# A nanobody against a FeoA-like domain

The starting design is a 124-residue nanobody (VHH) modelled against a bacterial ferrous iron transporter FeoA-like domain-containing protein.

Target sequence: MQMTMDELTVGQKGAVKAINAPKQLKRRLMDMGFTKGVGVEVVKMAPMGDPMEVSLRGYHLCLRKAEARAIELR

Starting design: EVQVVESGGGLVQPGGSLRLSCAASGFTFGNISIYMAWYRQAPGNQHERVAIINTGQSTTYRDSVKGRFTISRDNAKNTGYLQMNSLKSEDTAVYYCATLEYEKETNWLINSYWGQGTQVTVSS

Computed backbone of the complex, before any changes:
């Protein structure tokens, strides 16, 4: 069992352990900066709980919960 | 070292009840917020968080279990519980207890500790 990024709430932070996704999505997430050891934070949640605004490497981006679920935390 | 052990799983008919227990030990680092959570995974499905509770007794539930499941914790015994009522066949899964350590000042997830899981089967 692993904690995944979709399970963090606003203000919580974690470090990326791995990406569990099909090859194209995995490459896209890694290109966006989700690589092993990077710190991530949930900055905002949409009122419906999807999408989420996250911070990594000094910048913000939006992530759908389905994408965030692929991001395993240590 | 932190250890997490689940118990209380079993076979039950639809509409029945089970109470899962999570015995945790070995916590002692200062400035840590400790959350206890229950996850489940059915064959062929992704795991999902069912409920989570912090030290201050604030709880959050997955929509599909709200009103049927109650998470609780006894801080003196260092034990968490999941009371599962009105069980449905879709609740059949291996249930895992997790203990999540967050640093209070930064909200960094420092560690997660997981039990071995306990099977819950809801079947006629």
């Amino acid at each position: 069992m692993q904690m995944t990024m979709d399970e963090l709430t606003v203000g919580q932070k974690g470090a990326v352990k791995a990406i569990n996704a099909p090859k194209q999505l995995k490459r896209r997430l890694m290109d966006m900066g989700f690589t092993k050891g990077v710190g991530v934070e949930v900055v905002k949640m949409a009122p419906m709980g999807d999408p989420m605004e996250v911070s990594l490497r000094g910048y913000h981006l939006c992530l759908r919960k389905a994408e965030a679920r692929a991001i395993e935390l240590r | 070292e932190v250890q997490v052990v689940e118990s209380g799983g079993g076979l039950v008919q639809p509409g029945g009840s089970l109470r899962l227990s999570c015995a945790a030990s070995g916590f002692t680092f200062g400035n840590i917020s400790i959350y206890m959570a229950w996850y489940r995974q059915a064959p062929g499905n992704q795991h999902e968080r069912v409920a989570i509770i912090n030290t201050g007794q604030s709880t959050t539930y997955r929509d599909s279990v709200k009103g049927r499941f109650t998470i609780s914790r006894d801080n003196a015994k260092n034990t968490g519980y999941l009371q599962m009522n009105s069980l449905k066949s879709e609740d059949t899964a291996v249930y895992y207890c997790a203990t999540l350590e967050y640093e209070k000042e930064t909200n960094w997830l420092i560690n997660s500790y997981w039990g071995q899981g306990t099977q819950v089967t809801v079947s006629s």

The nanobody meets the target with both its framework and CDR3. Framework residues Y39, H47, Y96 and W114 gather around target M1, while Y39 and R49 hydrogen-bond to target E7, and Q46 and H47 to target R69. In CDR3, L100 rests on target M3 and Y102 on target L8 and Q12. Binder residues 106 to 109 run alongside the target strand that carries K13.

Numbering is sequential along each chain and follows no antibody scheme. All structures and binding changes here are computed predictions for each variant, not measurements. Each step is compared with the current lead, the best design up to that point.

## CDR3 and the target strand around K13

Step 1, W108V, brings a large predicted decline in affinity from the starting design. The tryptophan lies across target K13, G14, A15 and G39, whereas the valine variant cannot be placed on the target with confidence. Glycines leave backbone exposed, which probably suits a broad, flat ring better than a short, branched side chain.

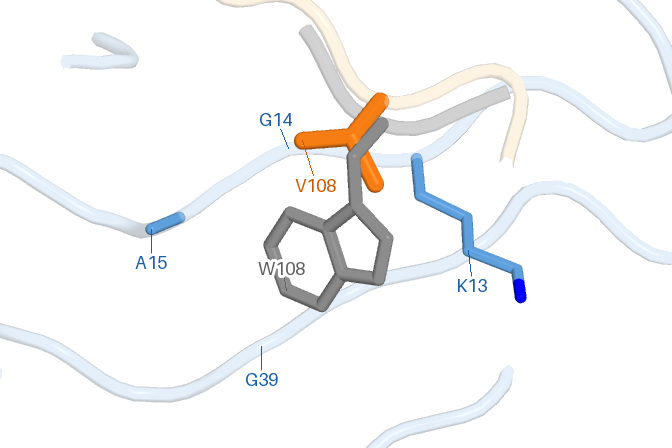
W108V beside target K13, G14, A15 and G39, with the old side chain in gray, the new one in orange and target residues in blue. In every panel, a dashed line is a polar contact in that particular model; the text follows the consensus of the predictions, so the two can differ.

Swapped into the starting design in step 2, Y102W boosts predicted binding, and this variant becomes the current lead. Tyrosine touches target L8 and Q12 and hydrogen-bonds to Q12. Tryptophan gives up that bond, keeps both packing contacts and also reaches target M3. Covering the nonpolar M3 and L8 side chains appears to be worth more than the polar link.

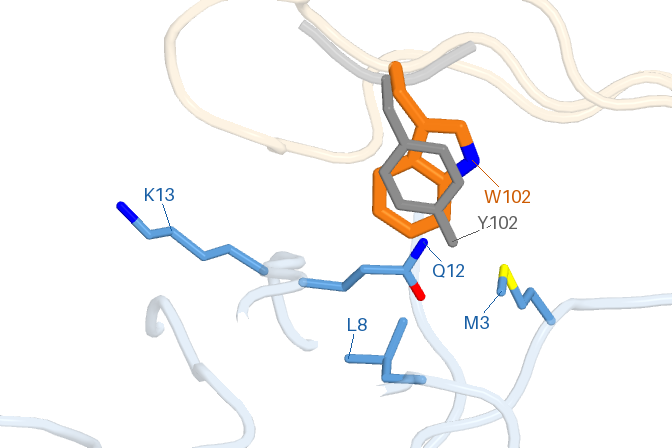
Y102W with target M3, L8, Q12 and K13.

For T106E/W108R in step 3, the bottom line is much poorer predicted binding. In the lead, the backbone of binder T106 hydrogen-bonds to target K13, and W108 covers the adjoining surface. The variant has no reliable binding geometry. Arginine next to a target lysine may be repelled, though its effect cannot be separated from that of the new glutamate.

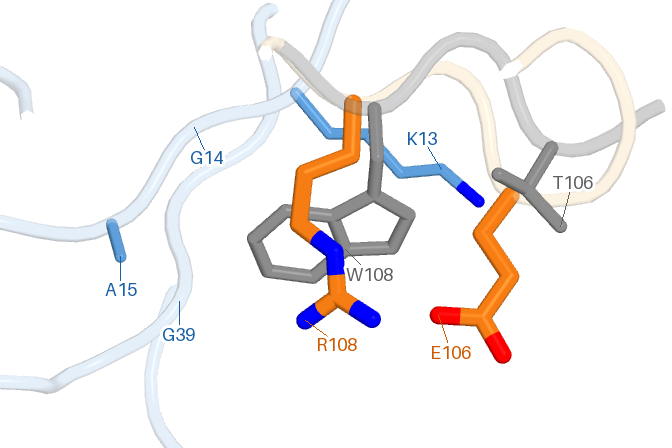
T106E/W108R laid onto the earlier design's pose, with target K13, G14, A15 and G39.

## CDR1 and CDR3 outside the contact surface

Step 4, I32V/I110L, gives what is predicted to be a better binder, and both mutations are carried forward. Position 32 in CDR1 and position 110 in CDR3 stay aliphatic, and neither makes a consistent target contact before or after. The contacts do not explain the gain, and neither mutation can be credited alone.

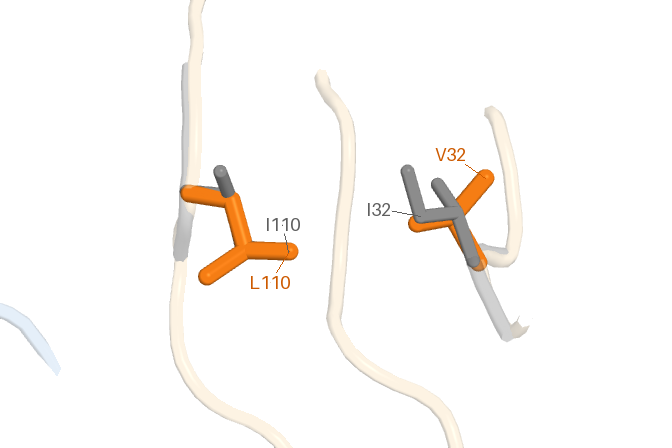
I32V/I110L, with no target residue close enough to be drawn.

## CDR3 positions 107 to 109

With N107G/W108E included in step 5, the binder is expected to fall far short of the current lead. In that lead, binder N107 touches target G11 and Q12, hydrogen-bonds to the G11 backbone and pairs its own backbone with that of K13. The variant loses both this side chain and the ring at 108, and its placement is uncertain. Glutamate is probably a poor cover for the glycine-rich patch, even with target K13 nearby.

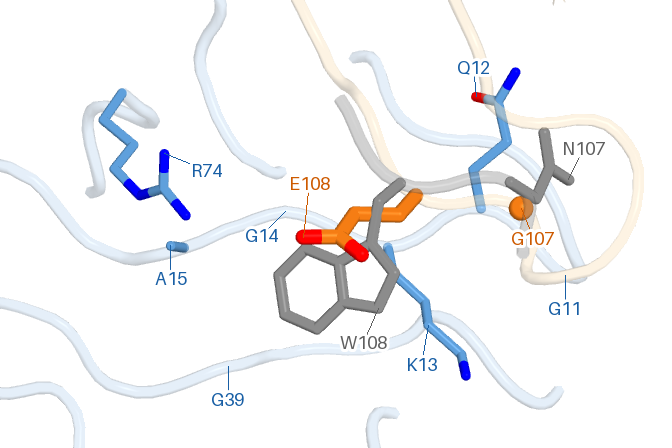
N107G/W108E with target G11 to A15, G39 and R74.

Step 6 tries W108V again, now against the current lead, and the prediction is worse. This time the complex can be modelled: valine touches target K13 but misses G14, A15 and G39, and binder N107 stops packing against target G11. The penalty is smaller than in step 1, perhaps because the mutations adopted since then help hold the nanobody in place.

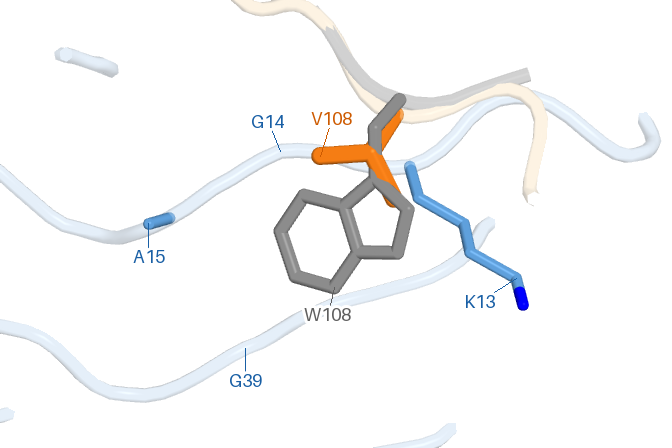
W108V with target K13, G14, A15 and G39.

In step 7, N107S/L109D shows a steep decline in computed affinity. Binder L109 normally sits against target M3 and L73 and, like N107, shares a backbone hydrogen bond with target K13. No dependable complex emerges for the variant. Burying aspartate against nonpolar side chains is a likely cost, although the shorter serine at 107 may contribute.

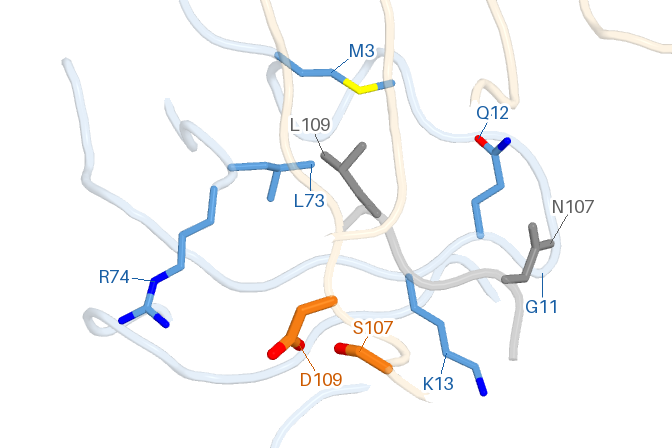
N107S/L109D laid onto the earlier design's pose, with target M3, G11, Q12, K13, L73 and R74.

## CDR2 and the ring facing target L8

Introduced in step 8, N54D/W102F strengthens modelled binding, and the pair joins the current lead. Position 54 in CDR2 has no lasting target contact as either residue. Phenylalanine at 102 reaches the same target M3, L8 and Q12 as tryptophan, so a single ring can span this patch. Binder N107 meanwhile loses its hydrogen bond to target G11 and its packing against Q12. These contacts do not account for the gain, which could come from either mutation.

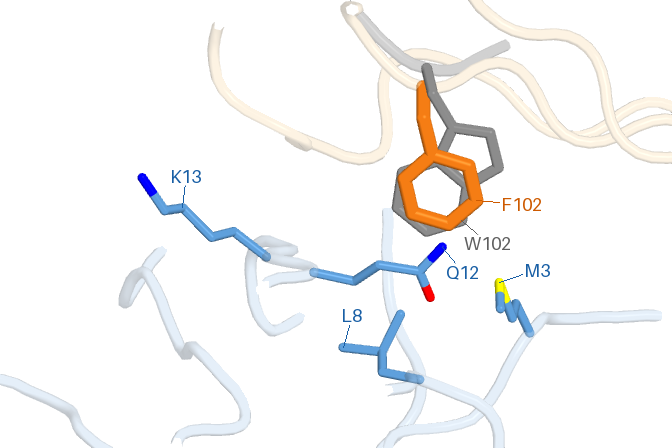
W102F with target M3, L8, Q12 and K13.

## CDR3 across the target strand and the M3 patch

The verdict on N107G/W108V in step 9 is poorer predicted binding. Glycine keeps the backbone hydrogen bond to target K13, which needs no side chain, but loses the contact with G11. Valine again reaches only K13. The result resembles that of W108V alone in step 6, so the missing ring may explain much of it.

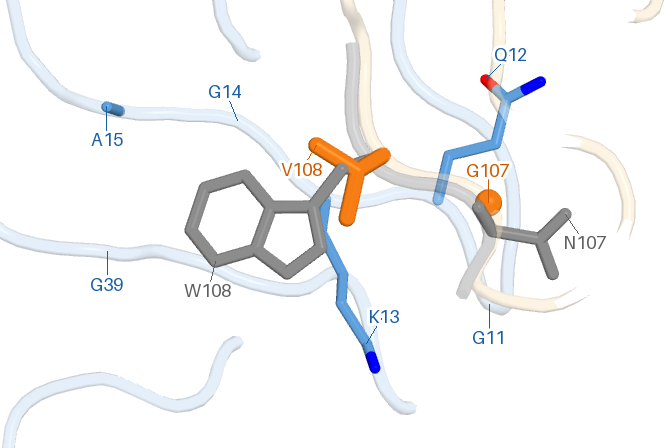
N107G/W108V with target G11 to A15 and G39.

Step 10, W108V/N111D, yields a weaker binder in the prediction. Position 111 has no regular contact with the target as asparagine or aspartate. Valine leaves target G14, A15 and G39 uncovered, and the backbone bond from binder T106 to target K13 disappears. The tryptophan may therefore also help seat the neighbouring part of the loop.

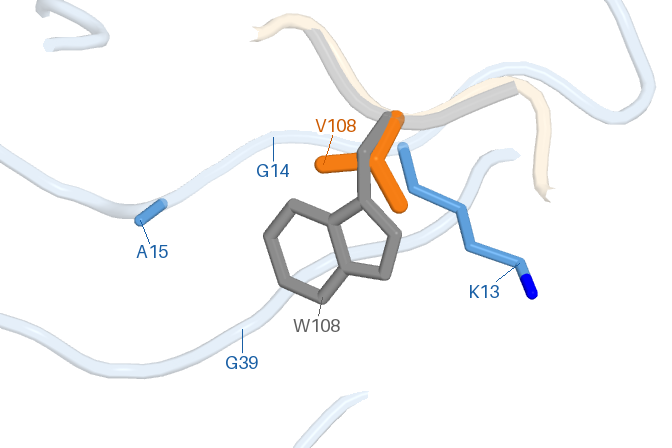
W108V near target K13, G14, A15 and G39.

Carrying F102Y in step 11, the binder is expected to underperform the current lead. The added hydroxyl restores the hydrogen bond to target Q12, but the ring no longer touches M3. This single mutation agrees with step 2: in both comparisons, the aromatic residue that reaches M3 ranks above the tyrosine that bonds to Q12.

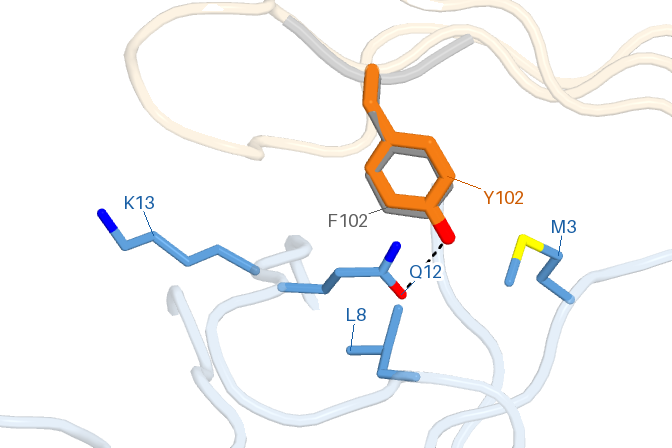
F102Y with target M3, L8, Q12 and K13.

Step 12 sets F102Y/W108Q against the current lead, and predicted binding is far worse. Tyrosine again trades target M3 for the Q12 hydrogen bond. Glutamine at 108 touches only target K13, and binder T106 loses its backbone bond to that residue. Thinning the packing at two sites at once plausibly explains the size of the drop.

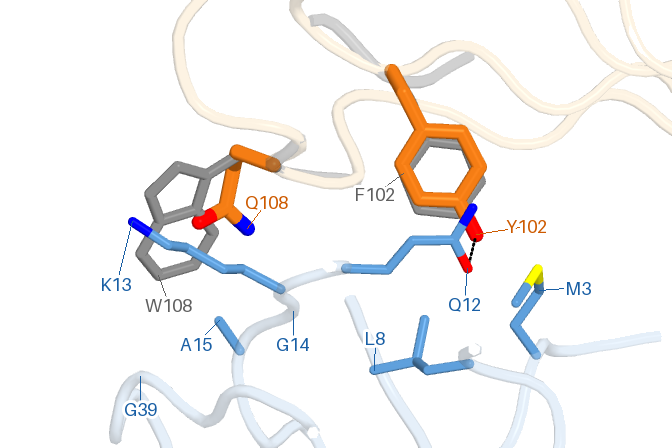
F102Y/W108Q with target M3, L8, Q12 to A15 and G39.

With F102W/W108V in step 13, modelled affinity declines. Tryptophan at 102 preserves the contacts with target M3, L8 and Q12, while valine at 108 keeps only K13, and the binder's T106 backbone bond is lost again. A larger ring at 102 does not appear to make up for removing the one at 108.

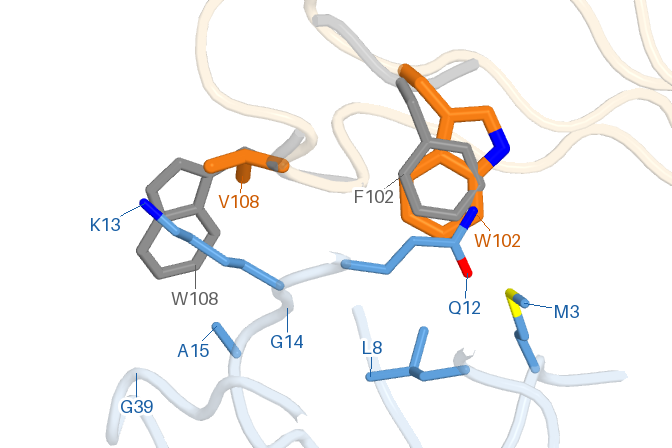
F102W/W108V with target M3, L8, Q12 to A15 and G39.

Placed in the current lead in step 14, F102E/L109I severely impairs predicted binding. Both original residues touch target M3, with F102 also on L8 and Q12 and L109 on L73. The variant settles into no trustworthy arrangement. A charge on this largely nonpolar surface is the likelier cause, but isoleucine branches close to the backbone and could also disturb the pairing with target K13.

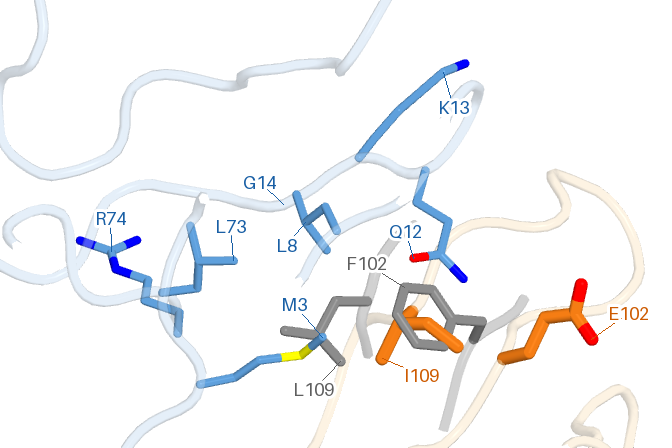
F102E/L109I laid onto the earlier design's pose, with target M3, L8, Q12 to G14, L73 and R74.

Step 15, L100A/W108V, comes down to much poorer computed binding. Alanine still touches target M3, though with less side chain to offer, and valine is again confined to K13. In the framework, binder H47 loses its backbone hydrogen bond to target R69. The drop exceeds those of the other W108V pairs made from this lead, which suggests that leucine's bulk at 100 matters.

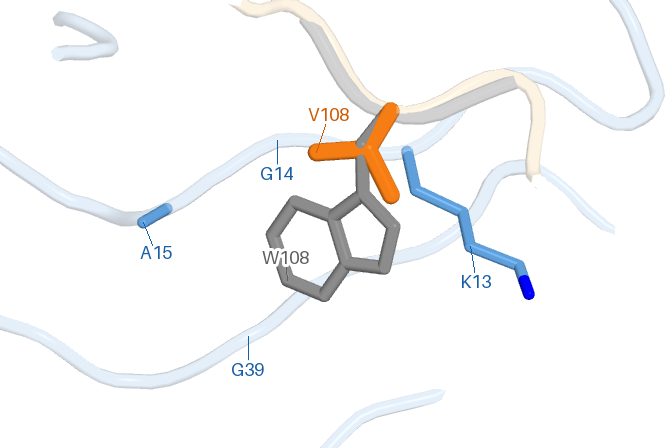
W108V alongside target K13, G14, A15 and G39.

N107Q/L109D, in step 16, is predicted to make a far worse binder. The lead's N107 touches target G11, and its L109 lies against M3 and L73. The variant's position is too uncertain to assign contacts. Glutamine retains an amide at 107, yet the outcome matches step 7, pointing toward the shared aspartate.

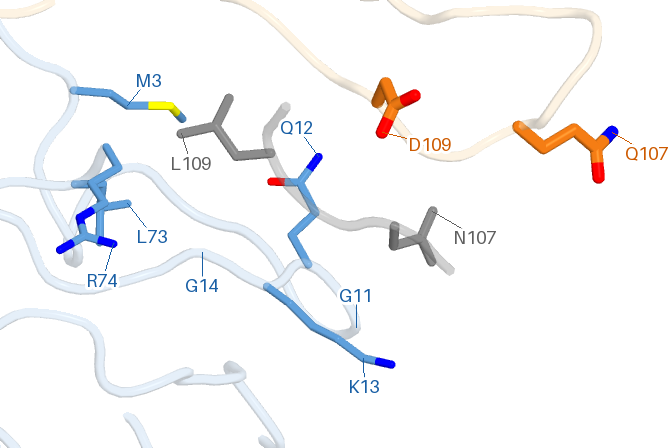
N107Q/L109D laid onto the earlier design's pose, with target M3, G11 to G14, L73 and R74.

With N107L/L109D in step 17, the binder is expected to trail the current lead by a wide margin. Both positions pair with the target K13 backbone in the lead, but the variant gives no convincing complex. Serine, glutamine and leucine at 107 all fare alike beside L109D. A carboxylate facing target M3 and L73 is the simplest explanation, although L109D is not tested alone.

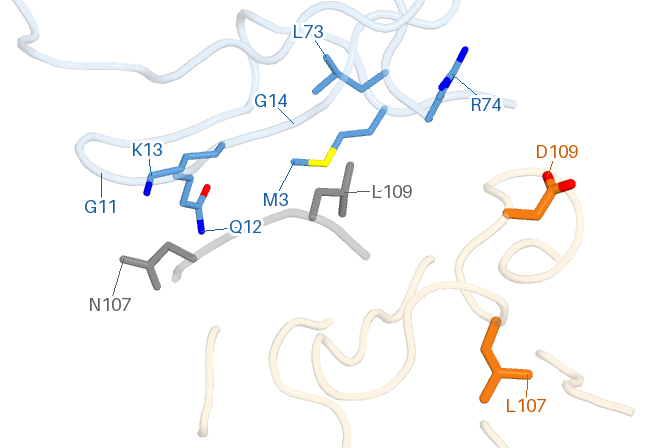
N107L/L109D laid onto the earlier design's pose, with target M3, G11 to G14, L73 and R74.

## CDR1 and target Q12

Step 18 compares Y35P with the current lead, and predicted binding is worse. In the lead, binder Y35 hydrogen-bonds to target Q12, whereas proline makes no persistent contact. The lost bond may be responsible, but proline also restricts the backbone and could distort this end of CDR1.

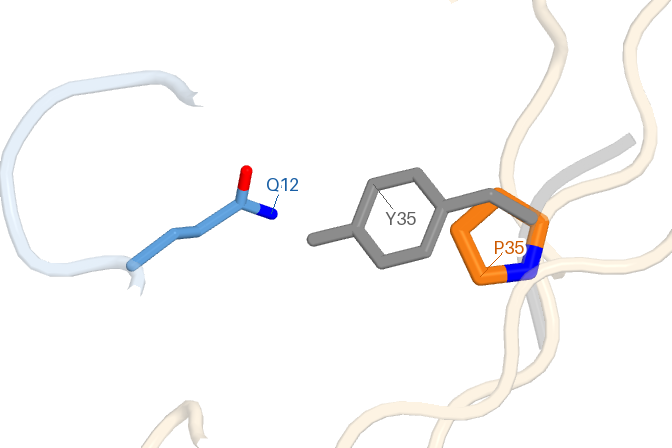
Y35P with target Q12.

## The whole interface

The best design overall is the lead from step 8. It differs from the start by I32V/N54D/Y102F/I110L and is predicted to bind far better, with a confidently modelled interface.

Final design: EVQVVESGGGLVQPGGSLRLSCAASGFTFGNVSIYMAWYRQAPGNQHERVAIIDTGQSTTYRDSVKGRFTISRDNAKNTGYLQMNSLKSEDTAVYYCATLEFEKETNWLLNSYWGQGTQVTVSS

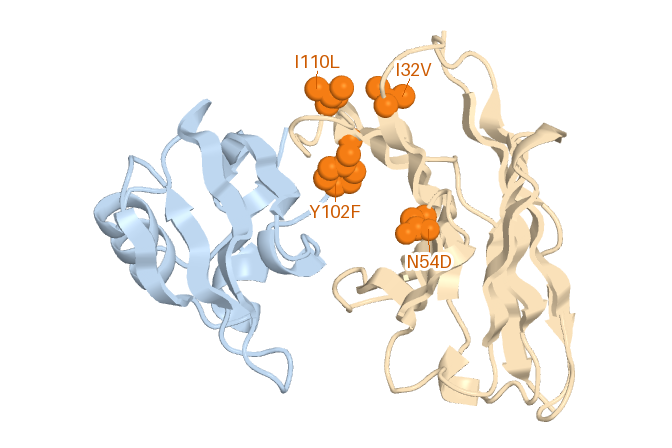
The final complex, with the target in pale blue, the binder in pale orange and side chains that differ from the start as orange spheres.

The predictions favor a CDR3 that hydrogen-bonds to target K13 through the backbone of positions 106, 107 and 109 and covers the surrounding surface with large, mostly nonpolar side chains. Binder position 108 does best with tryptophan, spread over target K13, G14, A15 and G39. Position 102 favors phenylalanine or tryptophan, which reach target M3 as well as L8 and Q12. Leucine appears preferable at 100, against M3, and at 109, against M3 and L73, though that evidence comes from paired mutations.

Binder Y35, bonded to target Q12, is worth keeping over proline. The framework contacts with target M1, E7 and R69 persist in the final design, but no step tests alternatives there. The predictions argue against smaller or charged replacements for W108, against trading the M3 contact at 102 for a hydrogen bond, and against acidic side chains at 102 or 109, where they would face the target's nonpolar patch.